The target was large ribosomal subunit protein uL13, with the sequence: MTKTTQAPEIKNYVIDASGRTLGRVASEAASVLLGKKSTSFVKYRLLPVRVTIENAQKLWLSERRIKGKDYTHYTGYPGGLRTTSMSDLIEKKGISEVIRRAVDGMLPRNKLRNERMKRLTITD

The starting binder was a nanobody (VHH), numbered here sequentially along its chain: EVQLVESGGGVVQPGGSLRLSCAASGFDFKYSGMSWVRQAPGKGPEWVSSINSNGAYIMYADSVKGRFTISRDNSKNTLYLQMNSLRPEDTALYYCAKDIFKDEEFDRSSQGTLVTVSS

Structure prediction before any mutation:
């Protein structure tokens, strides 16, 4: 009757977005969430990690990237294709949402995806 | 079409100050990172400073740190470079560049403004 087993400590990894491109920051965050920064890469298991991306406002984005990136989705009815530009997304939800969507797009589509995204915090 | 027009250059004594301006048109300035680049007579281009689109991230070449200040006014589509404590080695043609990140290859698309520092 002992409680000698302890859950692994959740590690918080901090990524500084200052002066870095969206793709590199998002790729690093996704890699950490999947455990690729350690020898414990496990695609189908939720690892004890969290990621904080700091200084999101200091991200380097070019006009070409911002004006040339669209997010598309179907609303589920004919003629229901919707397009949101990156510039619109930044103005309506902030640069943090752009980063969040980039990380989300790099994670495997499995049952752990939503929980992994909860492990991601983005600050300005 | 992208247009960048620099102004504010001139002749100044060592230790003096100048403020350069870069008026931008033909693109959405508020979404563009901007840089200052200079080219001394007989030399290749040298990156001086960069500022991201919202002004929250700024970098300087070591040779100008502490003396030069980059800034922007997105409401006026204008980029600035305040140059203090000028030295003869700062003598160059200065131009601004759209979307150039530090150390990237620069294709000049503007005339620039000449700064001469001499005693």
């Amino acid at each position: 009757m002992t409680k000698t087993t302890q859950a692994p400590e959740i590690k918080n990894y901090v990524i500084d977005a200052s002066g870095r491109t969206l793709g590199r920051v998002a790729s690093e965050a996704a890699s950490v969430l999947l455990g690729k920064k350690s020898t414990s890469f496990v695609k189908y298991r939720l690892l004890p990690v969290r990621v904080t991306i700091e200084n999101a406002q200091k991200l380097w984005l070019s006009e070409r990237r911002i004006k040339g990136k669209d997010y598309t989705h179907y609303t589920g009815y004919p003629g229901g294709l919707r397009t949101t530009s990156m510039s619109d997304l930044i103005e309506k939800k902030g640069i943090s949402e752009v980063i969040r969507r980039a990380v989300d797009g790099m994670l495997p589509r499995n049952k752990l995806r939503n929980e992994r995204m909860k492990r991601l915090t983005i600050t300005d | 079409e992208v247009q960048l027009v620099e102004s504010g250059g001139g002749v100044v004594q060592p230790g003096g100050s100048l403020r350069l301006s870069c008026a931008a048109s033909g693109f959405d300035f508020k979404y563009s990172g901007m840089s200052w680049v200079r080219q001394a007579p007989g030399k290749g281009p040298e990156w001086v400073s960069s500022i991201n689109s919202n002004g929250a991230y700024i970098m300087y070449a070591d040779s100008v740190k502490g003396r030069f200040t980059i800034s922007r006014d997105n409401s006026k589509n204008t980029l600035y470079l305040q140059m203090n404590s000028l030295r003869p080695e700062d003598t160059a043609l200065y131009y601004c560049a759209k979307d150039i990140f530090k150390d990237e290859e620069f294709d000049r698309s503007s005339q620039g403004t000449l700064v001469t520092v001499s005693s």

All structures, and every gain, loss or lack of change in binding, were computed rather than measured.

Had Asn54Ser/Tyr57Lys been introduced into the starting nanobody, binding would probably have been severely compromised. In the parent, Asn54 hydrogen-bonded to the backbone and side chain of target Gln57, while Tyr57 lay against target Ser18, Gly19 and Lys58. The variant could not be placed reliably, but serine may have been too short to keep those bonds, and the new lysine may have been repelled by target Lys58.

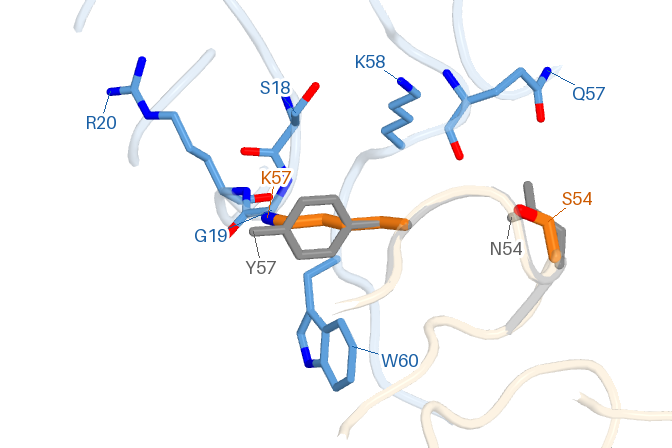
Asn54Ser/Tyr57Lys overlaid on the parent's pose, with old side chains gray, new ones orange, and target residues, including Ser18, Gln57 and Lys58, blue. Dashes in these pictures mark polar contacts in a single prediction; a bond that most other predictions lack is treated as absent in the text.

The nanobody carrying Asp28Thr/Tyr57Phe was expected to bind far more avidly than the parent. Binder Asp28 had formed a salt bridge with target Lys67 but also touched the acidic Glu63. Thr28 hydrogen-bonded to Lys67 and, through its backbone, to Glu63. Binder Phe57 kept the tyrosine's contacts and added target Trp60. Either relief of charge repulsion or better nonpolar packing could have contributed. This variant became the parent.

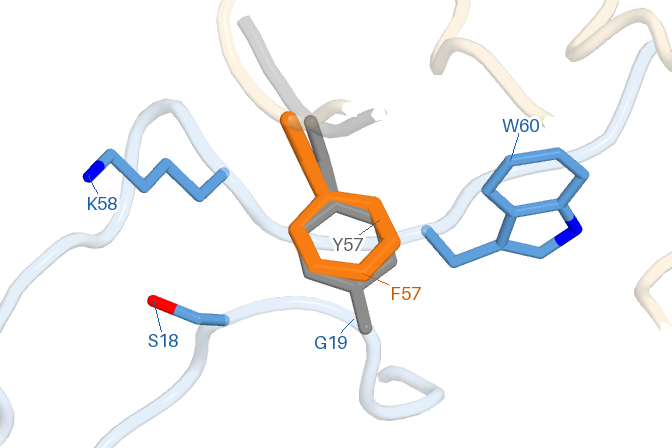
Tyr57Phe beside target Ser18, Gly19, Lys58 and Trp60.

For Thr28Val/Phe57His, predicted binding fell sharply, and no dependable complex emerged. Valine lacked the hydroxyl that binder Thr28 had offered target Lys67, while histidine presented a smaller, more polar ring to the target loops around Gly19 and Lys58. Their effects could not be separated.

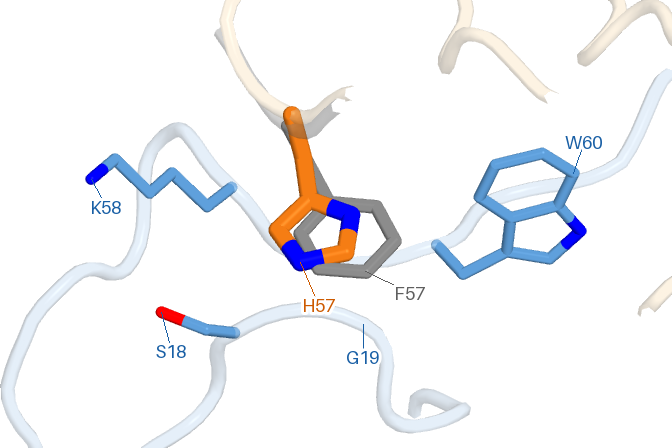
Phe57His with target Ser18, Gly19, Lys58 and Trp60.

With Phe57Val/Asp99Lys, binding would probably have been greatly weakened. Besides removing the ring at binder position 57, the pair replaced Asp99, which had touched target Ser62 and hydrogen-bonded to the backbone of Glu63. The variant's orientation was uncertain, but backbone amides at the start of a helix, as here, generally suit a carboxylate better than a lysine.

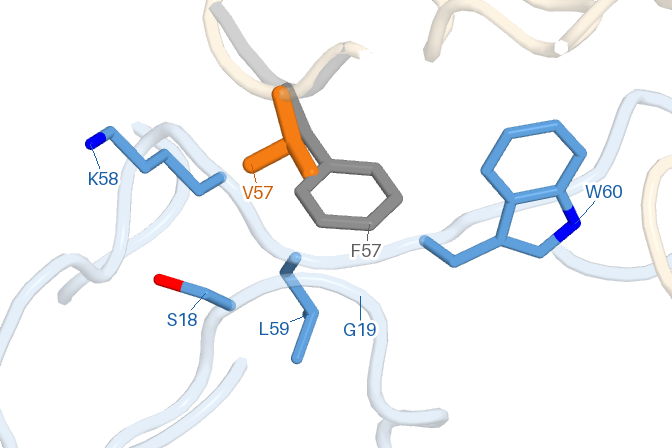
Phe57Val superimposed on the parent's pose, near target Ser18, Gly19, Lys58 and Trp60.

The Asn54Leu/Asp99Leu variant was predicted to bind much less avidly than the parent. Leucine side chains could form none of the parent's hydrogen bonds to target Gln57 and Glu63, which may explain why no convincing binding mode was found.

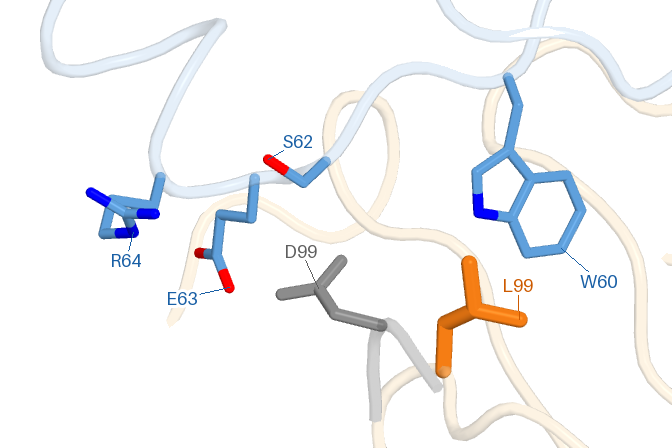
Asp99Leu among target Trp60, Ser62, Glu63 and Arg64.

For Thr28Pro/Asn54Phe, binding was expected to fall. Binder Pro28, lacking both a hydroxyl and a backbone amide hydrogen, lost threonine's hydrogen bonds and only grazed target Glu63. Nearby Tyr31 of the binder also lost its backbone pairing and packing with that glutamate. Binder Phe54 exchanged hydrogen bonds for packing against target Gln57, Leu61, Ile90 and Ile95, which apparently did not offset the combined losses.

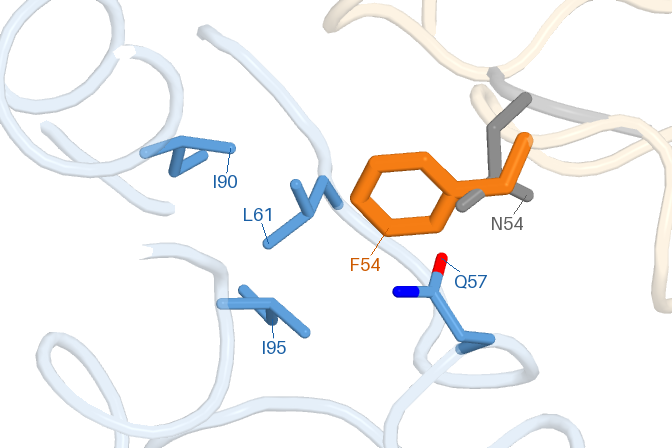
Asn54Phe with target Gln57, Leu61, Ile90 and Ile95.

Introducing Ser32Arg/Asn54Pro would probably have impaired binding severely. Binder Ser32 had only brushed target Leu61 and Glu63, and arginine may have been too large for that space. Proline removed the amide that had bonded to target Gln57 and may have distorted the binder loop. No trustworthy structure was available to test either explanation.

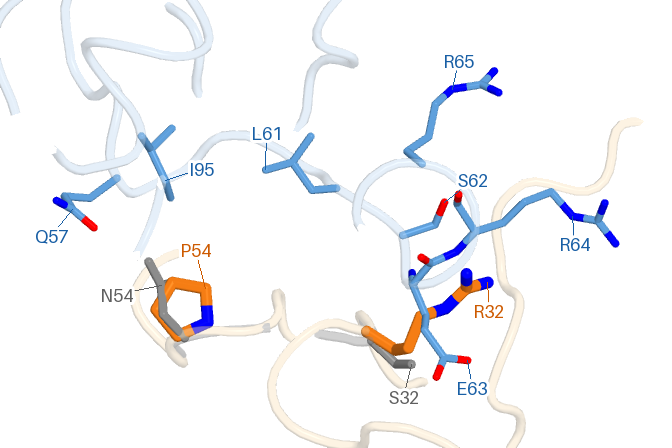
Ser32Arg/Asn54Pro overlaid on the parent's pose, near target Gln57, Leu61 and Glu63.

The nanobody with Ser32Lys/Ser50Asp was expected to bind far more weakly than the parent. Binder Ser50 had rested against target Trp60, where partly burying a charged aspartate could be costly, and position 32 again received a long, basic side chain. With the complex unresolved, either mutation might have been responsible.

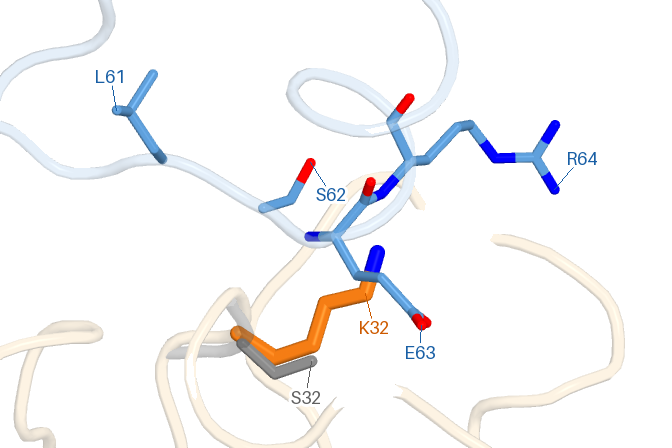
Ser32Lys laid onto the parent's pose, beside target Leu61, Ser62, Glu63 and Arg64.

For Ala56Gly, computed binding dropped steeply. Binder Ala56 had nestled against target Gln57 and Lys58, whereas glycine scarcely reached them. The penalty was large for a single methyl group, suggesting that greater loop flexibility may have compounded the lost packing.

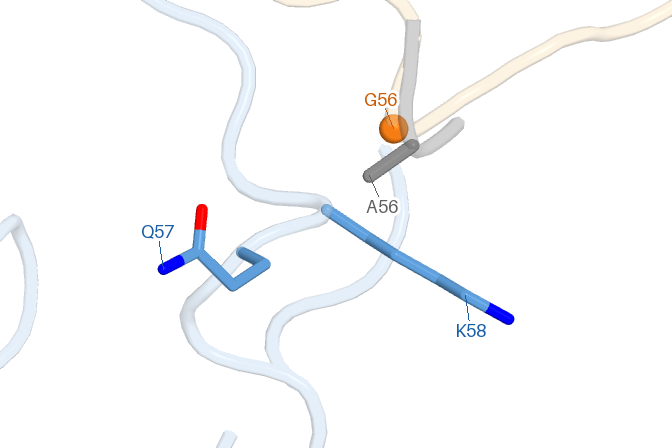
Ala56Gly next to target Gln57 and Lys58.

Had Asp99His been made, binding would probably have suffered greatly. The nanobody no longer adopted a well-defined position on the target. As a single mutation, this isolated the importance of binder Asp99, whose hydrogen bond to the backbone of target Glu63 seemed to outweigh the proximity of the two negative charges.

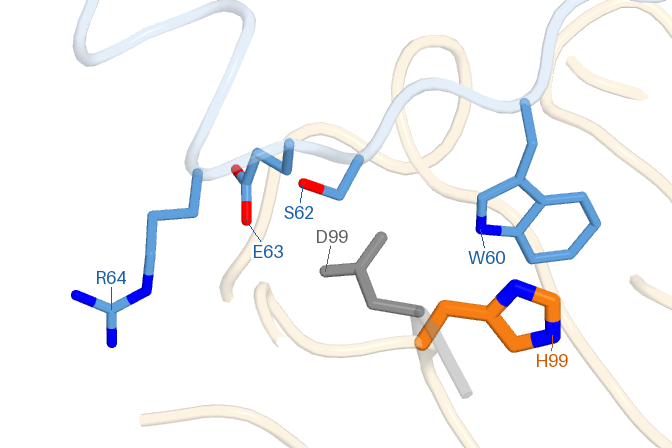
Asp99His superimposed on the parent's pose, with target Trp60, Ser62, Glu63 and Arg64.

The Tyr31Phe/Asn54Arg variant was predicted to bind less avidly than the parent. Binder Phe31 retained most of the tyrosine's contacts but lost target Lys67. Binder Arg54 reached target Ile95 and still bonded to the Gln57 side chain, though no longer to its backbone, while binder Phe57 lost contact with target Trp60. The missing backbone bond was one plausible cause.

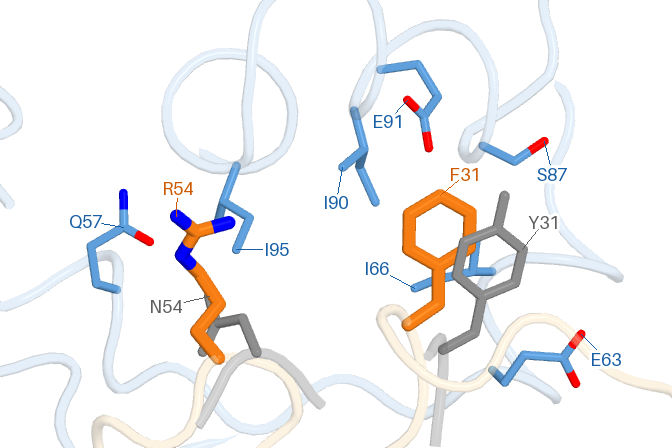
Tyr31Phe/Asn54Arg with target Gln57, Glu63, Ile66, Ser87 and Ile95.

For Lys98Leu, modelled binding declined. Binder Lys98 had formed a salt bridge with target Glu63, whereas leucine made no persistent contact, and neighbouring binder Asp99 lost its bond to the Glu63 backbone. New hydrogen bonds from binder Tyr31 to target Glu91 and from binder Ser32 to the Glu63 backbone apparently did not compensate.

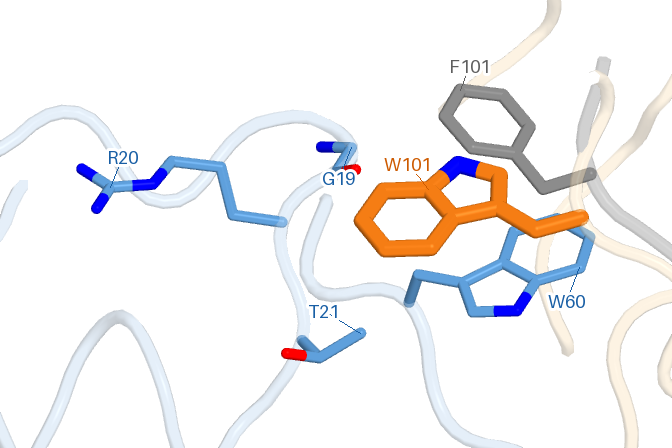
Lys98Leu near target Glu63 and Arg64.

With Tyr31Ile, binding would probably have improved. Binder Ile31 kept the packing against target Glu63, Ile66 and Ser87, but gave up the Lys67 contact and the backbone pairing with Glu63. Binder Thr28 also lost its bond to Glu63, and Phe57 its contact with target Trp60. In exchange, binder Asp99 packed against Glu63 and gained a hydrogen bond to the backbone of target Arg64. The smaller side chain may have let the nanobody settle more favorably against this helix. The variant became the new parent.

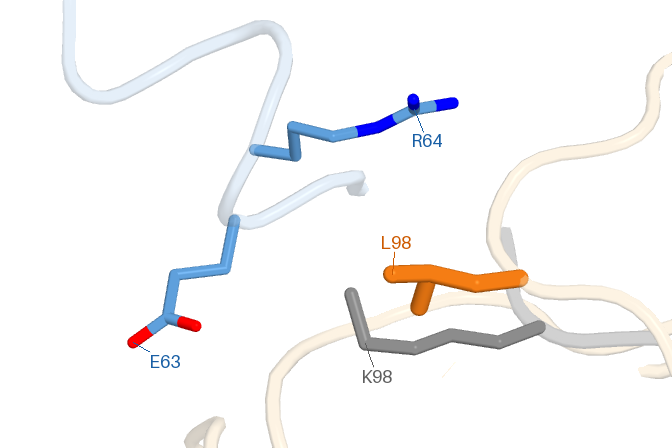
Tyr31Ile among target Glu63, Ile66, Lys67 and Ser87.

The nanobody carrying Ile100Phe was expected to bind about as avidly as the parent. Both side chains made only marginal contact with target Trp60. Binder Asp99 gained packing against target Arg64, and binder Glu104 formed a salt bridge with target Arg65, but these brought no evident benefit. The mutation was not retained.

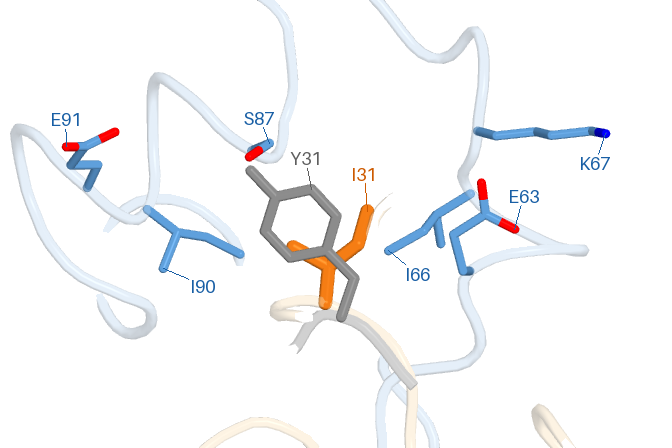
Ile100Phe, with no target residue close enough to be drawn.

For Asn54Leu/Phe57Lys, predicted binding fell markedly, and the model gave no reliable arrangement of the two proteins. As with Asn54Ser/Tyr57Lys, the pair removed both the amide that engaged target Gln57 and the ring that covered target Ser18, Gly19 and Lys58, plausibly leaving this binder loop unanchored.

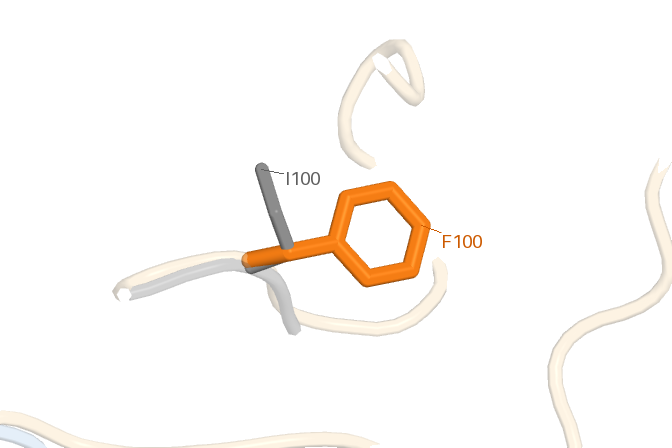
Ile100Phe, with no target residue close enough to be drawn.



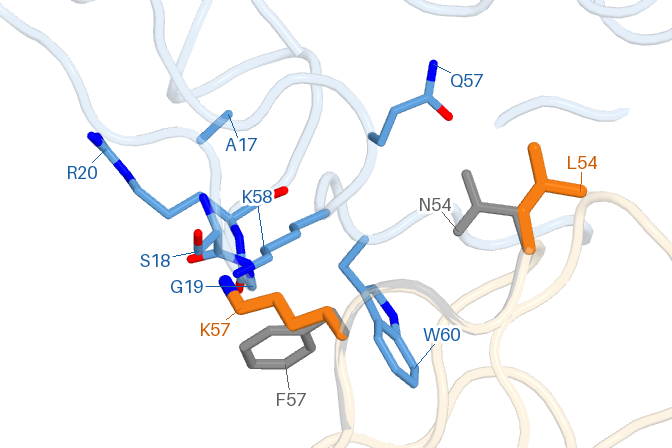
Asn54Leu/Phe57Lys overlaid on the parent's pose, near target Ser18, Gly19, Gln57 and Lys58.

Introducing Phe57Gln/Lys98His would probably have compromised binding severely. Glutamine replaced the binder's flat packing surface with a flexible polar group, and histidine, shorter than lysine and mostly uncharged, was unlikely to preserve the salt bridge with target Glu63. The variant's own contacts could not be established.

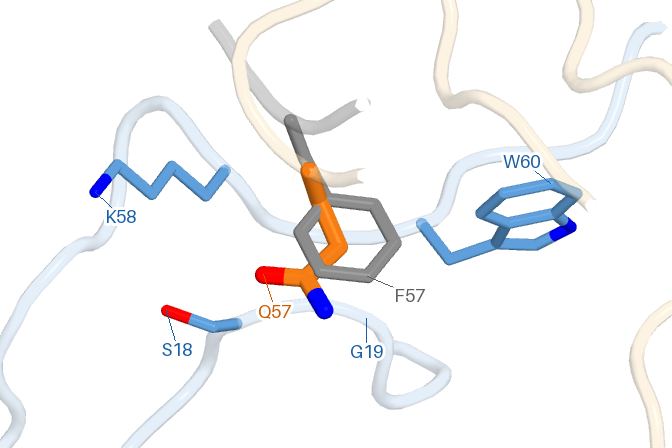
Phe57Gln beside target Ser18, Gly19, Lys58 and Trp60.

The Ser53Phe/Phe101Met variant was predicted to bind more avidly than the parent. Binder Ser53 had hardly reached target Leu61, whereas Phe53 packed against Leu61, Ile90 and Ile95. Phe54 had earlier reached the same hydrophobic patch, but covering it from position 53 spared the hydrogen bonds of binder Asn54. Binder Met101 preserved the contact with target Trp60. The added packing was the likelier source of the gain, although neither mutation was tested alone. Both were kept.

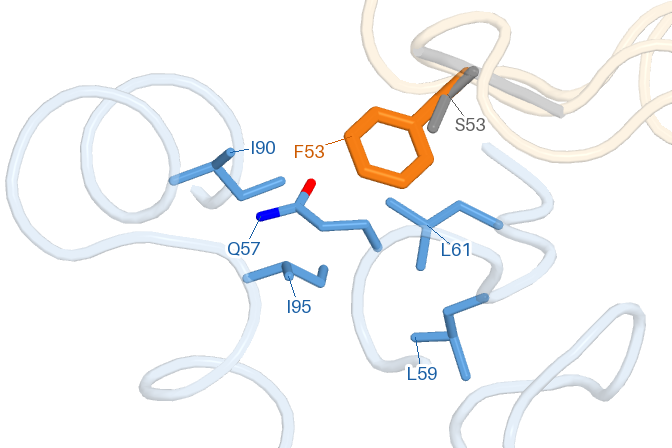
Ser53Phe with target Leu61, Ile90 and Ile95.

The best design overall thus carried Asp28Thr/Tyr31Ile/Ser53Phe/Tyr57Phe/Phe101Met. Its interface was modelled with confidence, and its predicted binding far exceeded that of the starting nanobody. Its sequence was: EVQLVESGGGVVQPGGSLRLSCAASGFTFKISGMSWVRQAPGKGPEWVSSINFNGAFIMYADSVKGRFTISRDNSKNTLYLQMNSLRPEDTALYYCAKDIMKDEEFDRSSQGTLVTVSS

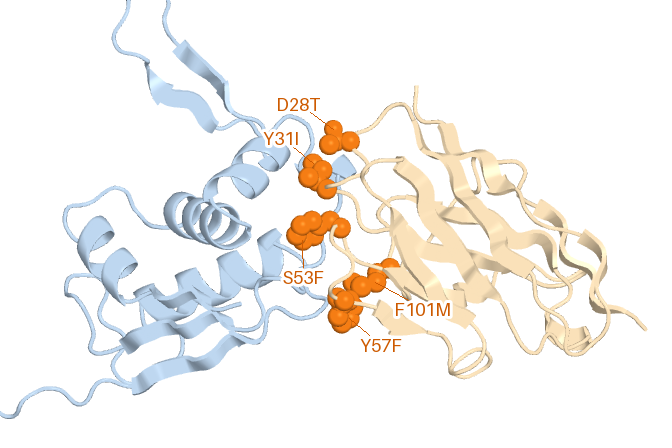
The final complex, with the target pale blue, the binder pale orange, and side chains differing from the start as orange spheres.

Taken together, the predictions favored compact polar side chains that engaged the target backbone from Gln57 to Arg64. Binder Asn52 and Asn54 bonded to the loop, Asp99 bonded to the start of the helix, and Lys98 supplied a positive partner for target Glu63. Around these anchors, the favored packing was largely nonpolar: binder Ile31 against target Ile66 and Ser87, Phe53 over target Leu61, Ile90 and Ile95, Ala56 against target Gln57 and Lys58, and Phe57 across target Ser18, Gly19 and Lys58. Target Trp60 accommodated a small serine at binder position 50 and either phenylalanine or methionine at 101, and the better designs carried a neutral threonine at 28.

The clearest changes to avoid, each tested alone, were glycine at binder position 56, leucine at 98 and histidine at 99. The predictions also disfavored replacing Asn54, giving up the six-membered ring at 57, and placing charged side chains at 32 or 50, although that evidence came only from paired mutations.